# Redesigning a minibinder against an ACT domain-containing protein

The starting design is a three-helix, 79-residue minibinder against an ACT domain-containing protein from Alphaproteobacteria. All structures and binding outcomes here are computed, so they are informed guesses rather than measurements.

Target sequence: MTAFLGASPVSNYQIVSCFSVSAAVDPSVMPRVMAVFAQLGFVPDKWYSTIDGLDGDKLIIDIQMGGLNGSQAEHLAQSIRQIVQVDTVLTSEKRPLATLAHD

Starting design: MNFLREFVRLLAKKLGKDVEVDEDMTPEELLRIADEIVRSTPNALEIFQSMQKSYQELFRRAARERAGEEEEEEEEEED

The binder's first two helices lie along the target helix spanning Pro27 to Gln39. Binder Phe3, Leu4, Phe7 and Leu31 supply nonpolar packing, and binder Asp35 forms a salt bridge with target Arg32. The third helix follows the target strand containing Trp47, Tyr48 and Ser49. Below, substituted residues belong to the binder, and the residues they touch to the target.

## 1. F7W/V38L/Q49T

Q: Phe7 rests on target Met34, Val38 meets Pro27 and Ser28, and Gln49 grazes the strand. How does F7W/V38L/Q49T stack up against the starting design?

A: Roughly level in predicted binding, so the start remains the running best. Trp7 adds Met30 and Pro31, and Thr49 meets Ile51, but Leu38 loses Ser28. Gains and losses may cancel.

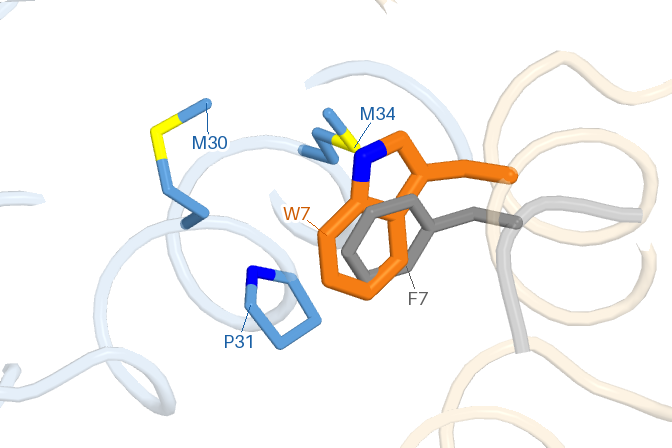
F7W beside target Met30, Pro31 and Met34, with the old side chain gray, the new one orange and target residues blue. The close-ups each come from a single predicted structure, whose polar contacts are dashed; the text follows the consensus of the predictions, so the two can differ.

## 2. Y55I

Q: Tyr55, in helix 3, touches target Met30 and Trp47. Should I prioritize Y55I?

A: Yes; predicted binding rises, and this becomes the running best. Ile55 keeps only Trp47. A smaller aliphatic side chain may fit more easily between the target's helix and strand.

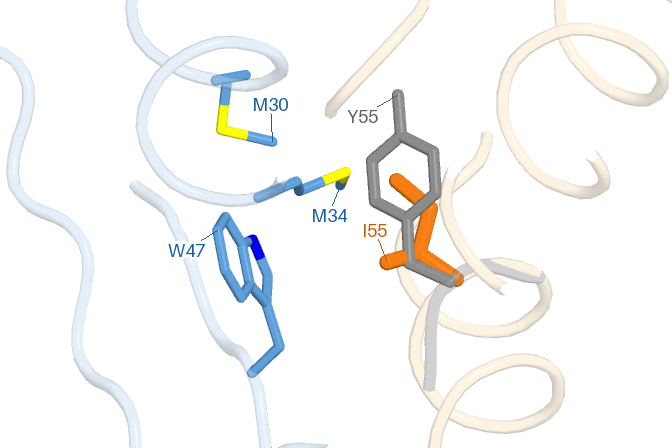
Y55I with target Met30, Met34 and Trp47.

## 3. F7W/V38K

Q: Phe7 contacts target Met34, and Val38 contacts Pro27. What is the expected outcome of F7W/V38K?

A: Likely severely impaired, with no reliable placement of the binder. Trp7 is tolerated in candidate 1, so suspicion falls on lysine's charge beside a nonpolar proline.

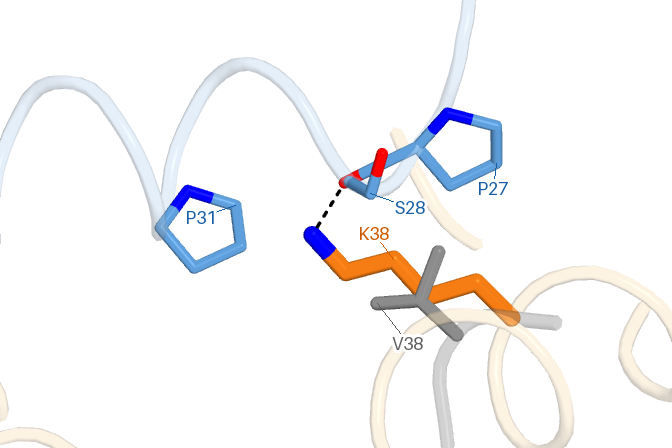
V38K with target Pro27, Ser28 and Pro31.

## 4. F59L

Q: Phe59, in helix 3, covers target Met34, Pro44 and Trp47. Does F59L damage binding?

A: It doesn't; modelled binding is stable, though the substitution is not kept. Leu59 holds Pro44 and Trp47 while binder Ile55 picks up Met34, perhaps compensating.

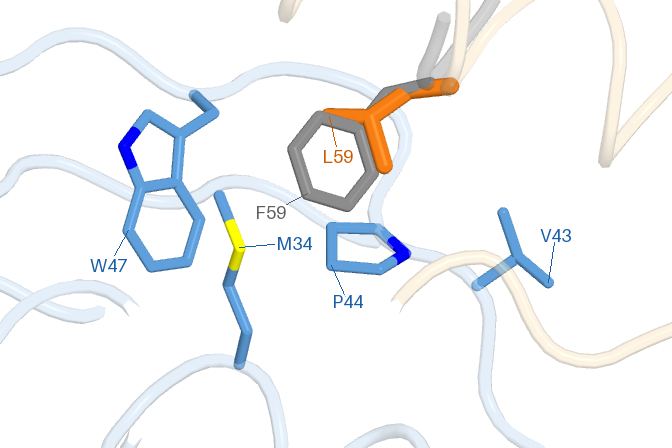
F59L with target Met34, Val43, Pro44 and Trp47.

## 5. Q52N

Q: Gln52 leans on target Tyr48 and hydrogen-bonds to the Ser49 backbone. How would you characterise the outcome of Q52N?

A: Essentially unchanged predicted binding, so Gln52 stays. Asn52 keeps those interactions and adds a hydrogen bond to Ser49, without evident benefit.

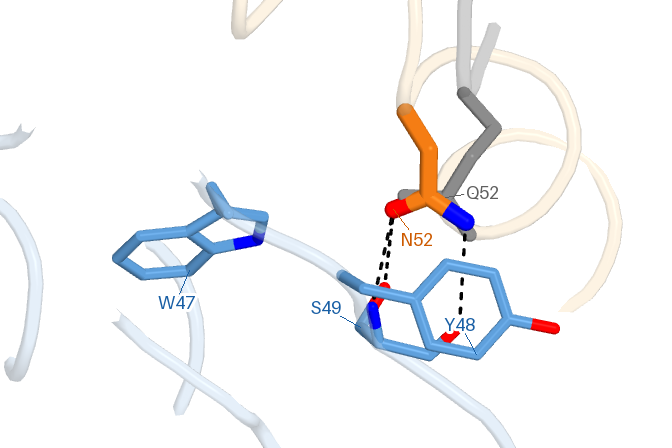
Q52N with target Trp47, Tyr48 and Ser49.

## 6. E76D

Q: Glu76, in the acidic tail, has no lasting target contact. How does E76D compare with the running best?

A: About level in the prediction, and it is set aside. Asp76 keeps the charge and likewise stays off the interface.

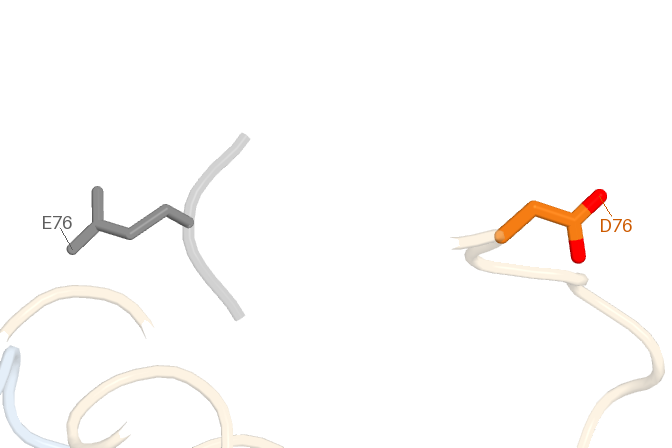
E76D, with the old binder laid onto the new pose and no target residue nearby.

## 7. F7P/Q56E/A63S

Q: Phe7 sits on target Met34, Gln56 brushes Trp47 and Tyr48, and Ala63 skims Val43 to Asp45. Is F7P/Q56E/A63S worth prioritizing?

A: No; predicted binding falls. Pro7 still touches Met34, Glu56 remains marginal, and Ser63 makes no consistent contact. Proline may distort helix 1, although its effect is not isolated.

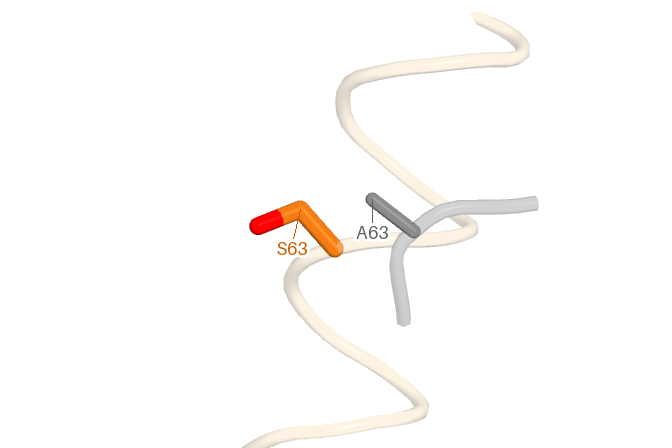
A63S, with the old binder laid onto the new pose and no target residue close enough to draw.

## 8. E75V

Q: Glu75 is another tail residue without a regular target partner. What should I expect from E75V?

A: Likely comparable binding, and the running best stands. Val75 finds no partner either, which probably explains the indifference.

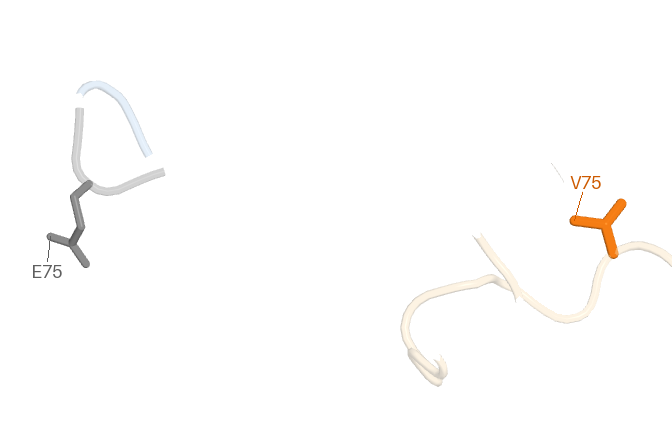
E75V, with the old binder overlaid on the new pose and no target residue in range.

## 9. L4M/E28V/Q49L

Q: Leu4 contacts target Met34, Ala35 and Ala38, Glu28 grazes Gln39, and Gln49 brushes Thr50 and Ile51. Does L4M/E28V/Q49L harm binding?

A: It doesn't; predicted binding improves, and all three are carried forward. Met4 keeps the same partners, Val28 settles against Gln39, and Leu49 lies on Ser49 and Ile51. Replacing loosely engaged polar residues with nonpolar packing plausibly helps, but the credit cannot be divided.

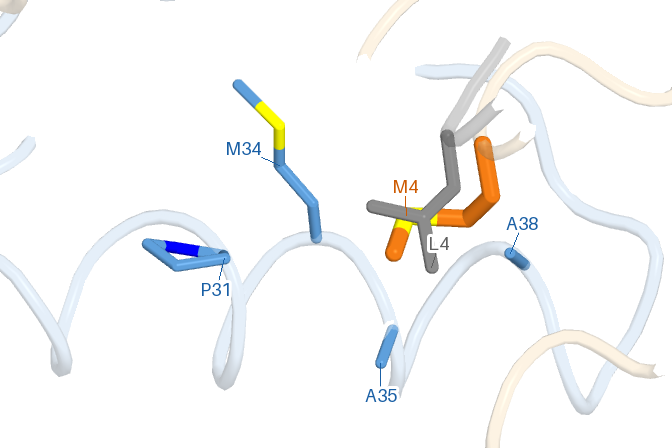
L4M with target Pro31, Met34, Ala35 and Ala38.

## 10. P27D/Q52N/R66Y

Q: Binder Pro27 meets target Ala38 and Gln39. Gln52 now hydrogen-bonds to the backbone of Trp47 and Ser49, and Arg66 to that of Gly41. What does P27D/Q52N/R66Y do?

A: Computed binding is about unchanged, and nothing is kept. Asp27 loses Ala38, Asn52 bonds to Ser49 alone, and Tyr66 trades its predecessor's hydrogen bond for packing against Gly41 and Val43. These exchanges may balance.

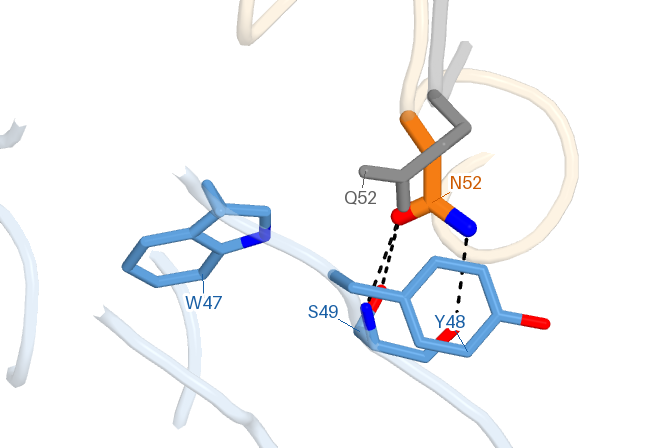
Q52N beside target Trp47, Tyr48 and Ser49.

## 11. L31Q/F59V/R66H

Q: Leu31 touches target Pro31, Arg32 and Ala35; Phe59 spans Met34, Val43, Pro44 and Trp47; Arg66 bonds to Gly41. How does L31Q/F59V/R66H stack up?

A: Behind the running best in predicted binding. Gln31 loses Pro31, His66 touches Val43 without the Gly41 bond, and Val59 meets Pro44, Asp45 and Lys46. Reduced hydrophobic coverage, including that of Met34 and Trp47, is a likely cause.

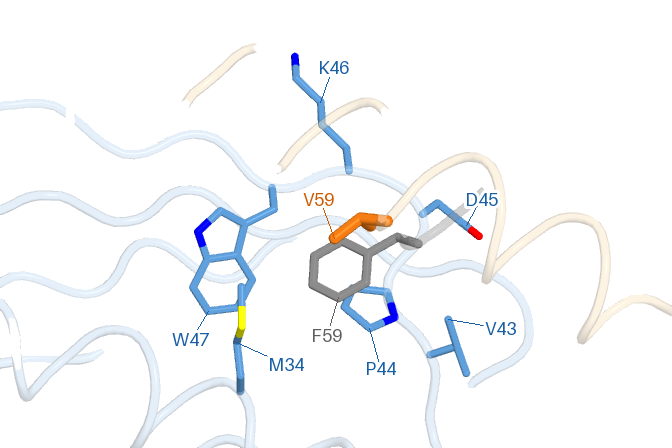
F59V with target Met34 and Val43 through Trp47.

## 12. A44L/Q52H/A62D

Q: Along helix 3, Ala44 touches target Pro27, Gln52 bonds to the strand, and Ala62 touches Val43. Should I prioritize A44L/Q52H/A62D?

A: No; expected binding falls sharply, and no dependable complex emerges. Leucine could crowd Pro27, histidine could disrupt the hydrogen bonds, or aspartate could bury a charge against Val43.

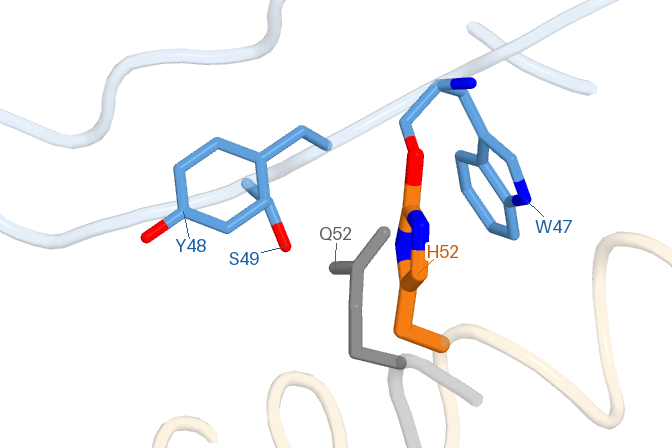
Q52H with target Trp47, Tyr48 and Ser49.

## 13. F3R

Q: Phe3 sits among target Met34, Phe37, Ala38, Val43 and Pro44. What is the expected outcome of F3R?

A: Likely greatly impaired, with the binder's position left uncertain. This hydrophobic pocket presumably suits an aromatic ring and offers nothing to offset arginine's charge.

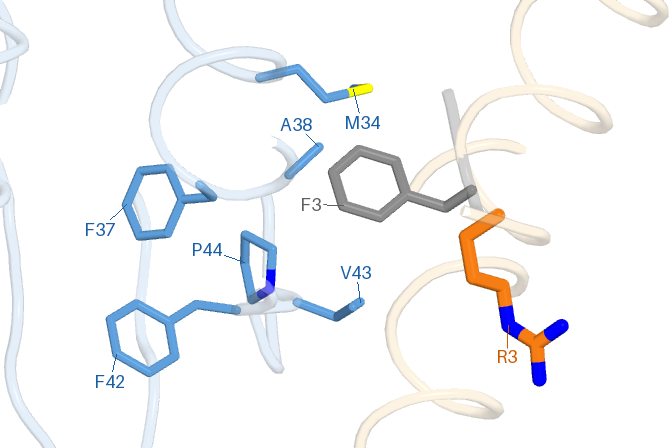
F3R with target Met34, Phe37, Ala38, Phe42, Val43 and Pro44.

## 14. L45M/L49H

Q: Leu45 contacts target Val25, Pro27 and Ile51, and Leu49 contacts Ser49 and Ile51. Does L45M/L49H damage binding?

A: It doesn't; predicted binding holds steady, though neither is adopted. Met45 exchanges Ile51 for Asp26, and His49 disengages, suggesting that packing against Ile51 is dispensable.

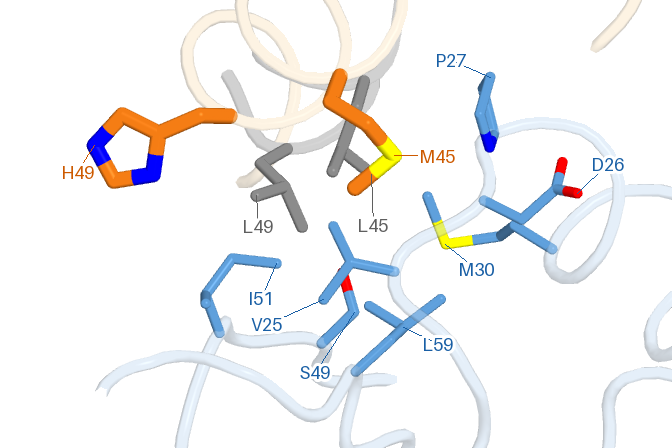
L45M/L49H with target residues including Val25, Asp26, Pro27, Ser49 and Ile51.

## 15. M1S/Q52N

Q: Met1 grazes target Val43, while Gln52 touches Tyr48 and bonds to the Trp47 and Ser49 backbones. How would you characterise M1S/Q52N?

A: Improved predicted binding, giving a new running best. Ser1 remains peripheral, and Asn52 swaps the Trp47 bond for another to Ser49. Since Q52N brings no gain in candidates 5 and 10, the benefit may depend on Ser1 or the combination; the contacts don't settle it.

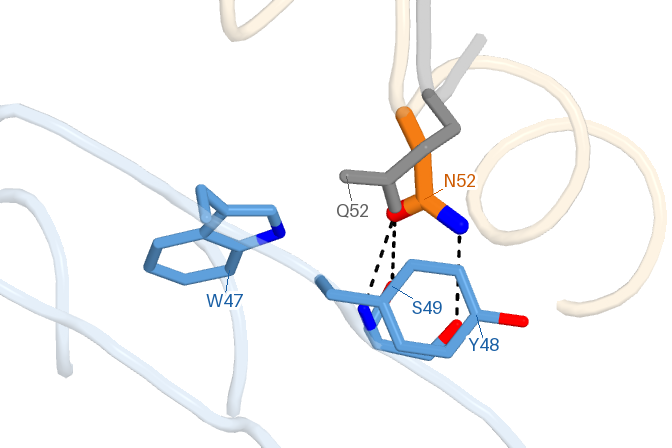
Q52N alongside target Trp47, Tyr48 and Ser49.

## 16. L31F

Q: Leu31, in helix 2, lies against target Pro31, Arg32 and Ala35. How does L31F compare?

A: Roughly level in modelled binding, so leucine stays. Phe31 loses Ala35, and binder Asp35 trades its Arg32 salt bridge for a hydrogen bond to Ser28. That bridge appears replaceable.

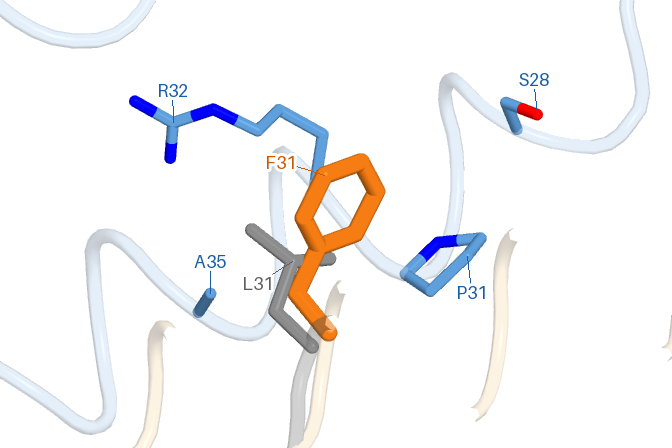
L31F with target Ser28, Pro31, Arg32 and Ala35.

## 17. F7L/F59Y/R66L

Q: Phe7 covers target Pro31 and Met34; Phe59 meets Met34, Val43, Pro44 and Trp47; Arg66 now only skims the Gly41 loop. Does F7L/F59Y/R66L deserve priority?

A: No; predicted binding drops steeply. Leu7 loses Pro31, and Leu66 disengages. Tyr59 bonds to the Met34 backbone and reaches Phe37 and Ala38, while binder Phe3 loses Met34, Phe37 and Pro44. Tyrosine may be pushing Phe3 from its pocket, though it is not tested alone.

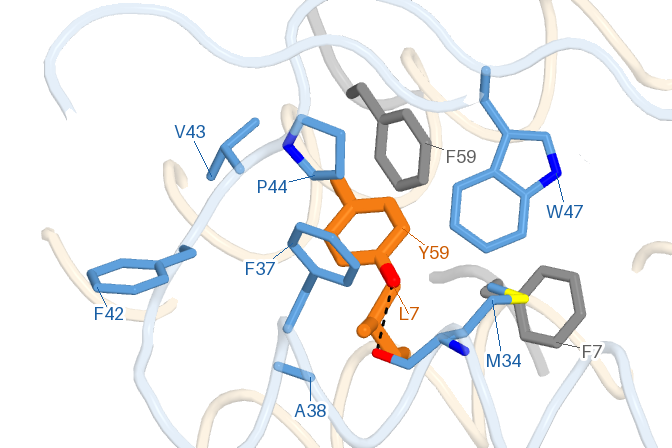
F7L/F59Y with target residues including Met34, Phe37, Ala38, Pro44 and Trp47.

## 18. Q56N

Q: Gln56 now rests on target Trp47 and hydrogen-bonds to its backbone. What should I expect from Q56N?

A: Likely improved binding, and it is kept. Asn56 makes the same contacts, so they don't explain the gain; a shorter side chain may give up less freedom on binding.

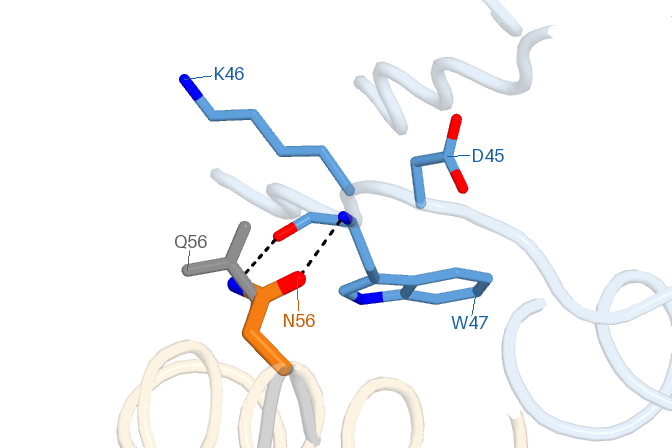
Q56N with target Asp45, Lys46 and Trp47.

## What this target wants

The overall best is candidate 18, carrying M1S/L4M/E28V/Q49L/Q52N/Y55I/Q56N. It is predicted to bind far better than the start, with a confidently modelled interface.

Final design: SNFMREFVRLLAKKLGKDVEVDEDMTPVELLRIADEIVRSTPNALEIFLSMNKSINELFRRAARERAGEEEEEEEEEED

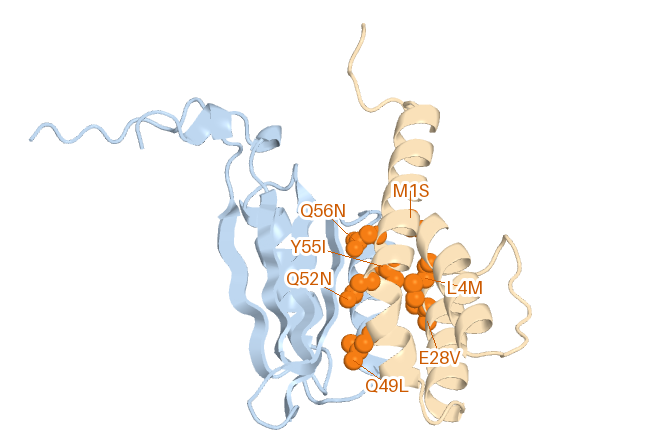
The final complex, with the target pale blue, the binder pale orange and side chains that differ from the start as orange spheres.

The predictions favor hydrophobic coverage of the target helix and its neighbouring pocket: binder Phe3 beside target Phe37, Phe7 over Pro31 and Met34, and leucine or phenylalanine at binder positions 31 and 59. Against target Trp47, isoleucine is preferred to tyrosine at position 55.

Along the target strand, they favor neutral amides that hydrogen-bond to its backbone, with binder Asn52 facing Ser49 and Asn56 facing Trp47. The tested tail positions seem to matter little.

They most clearly disfavor arginine at binder position 3. Combined substitutions also suggest avoiding charge at positions 38 and 62, proline at 7, extra bulk at 44, histidine at 52, and valine or tyrosine at 59.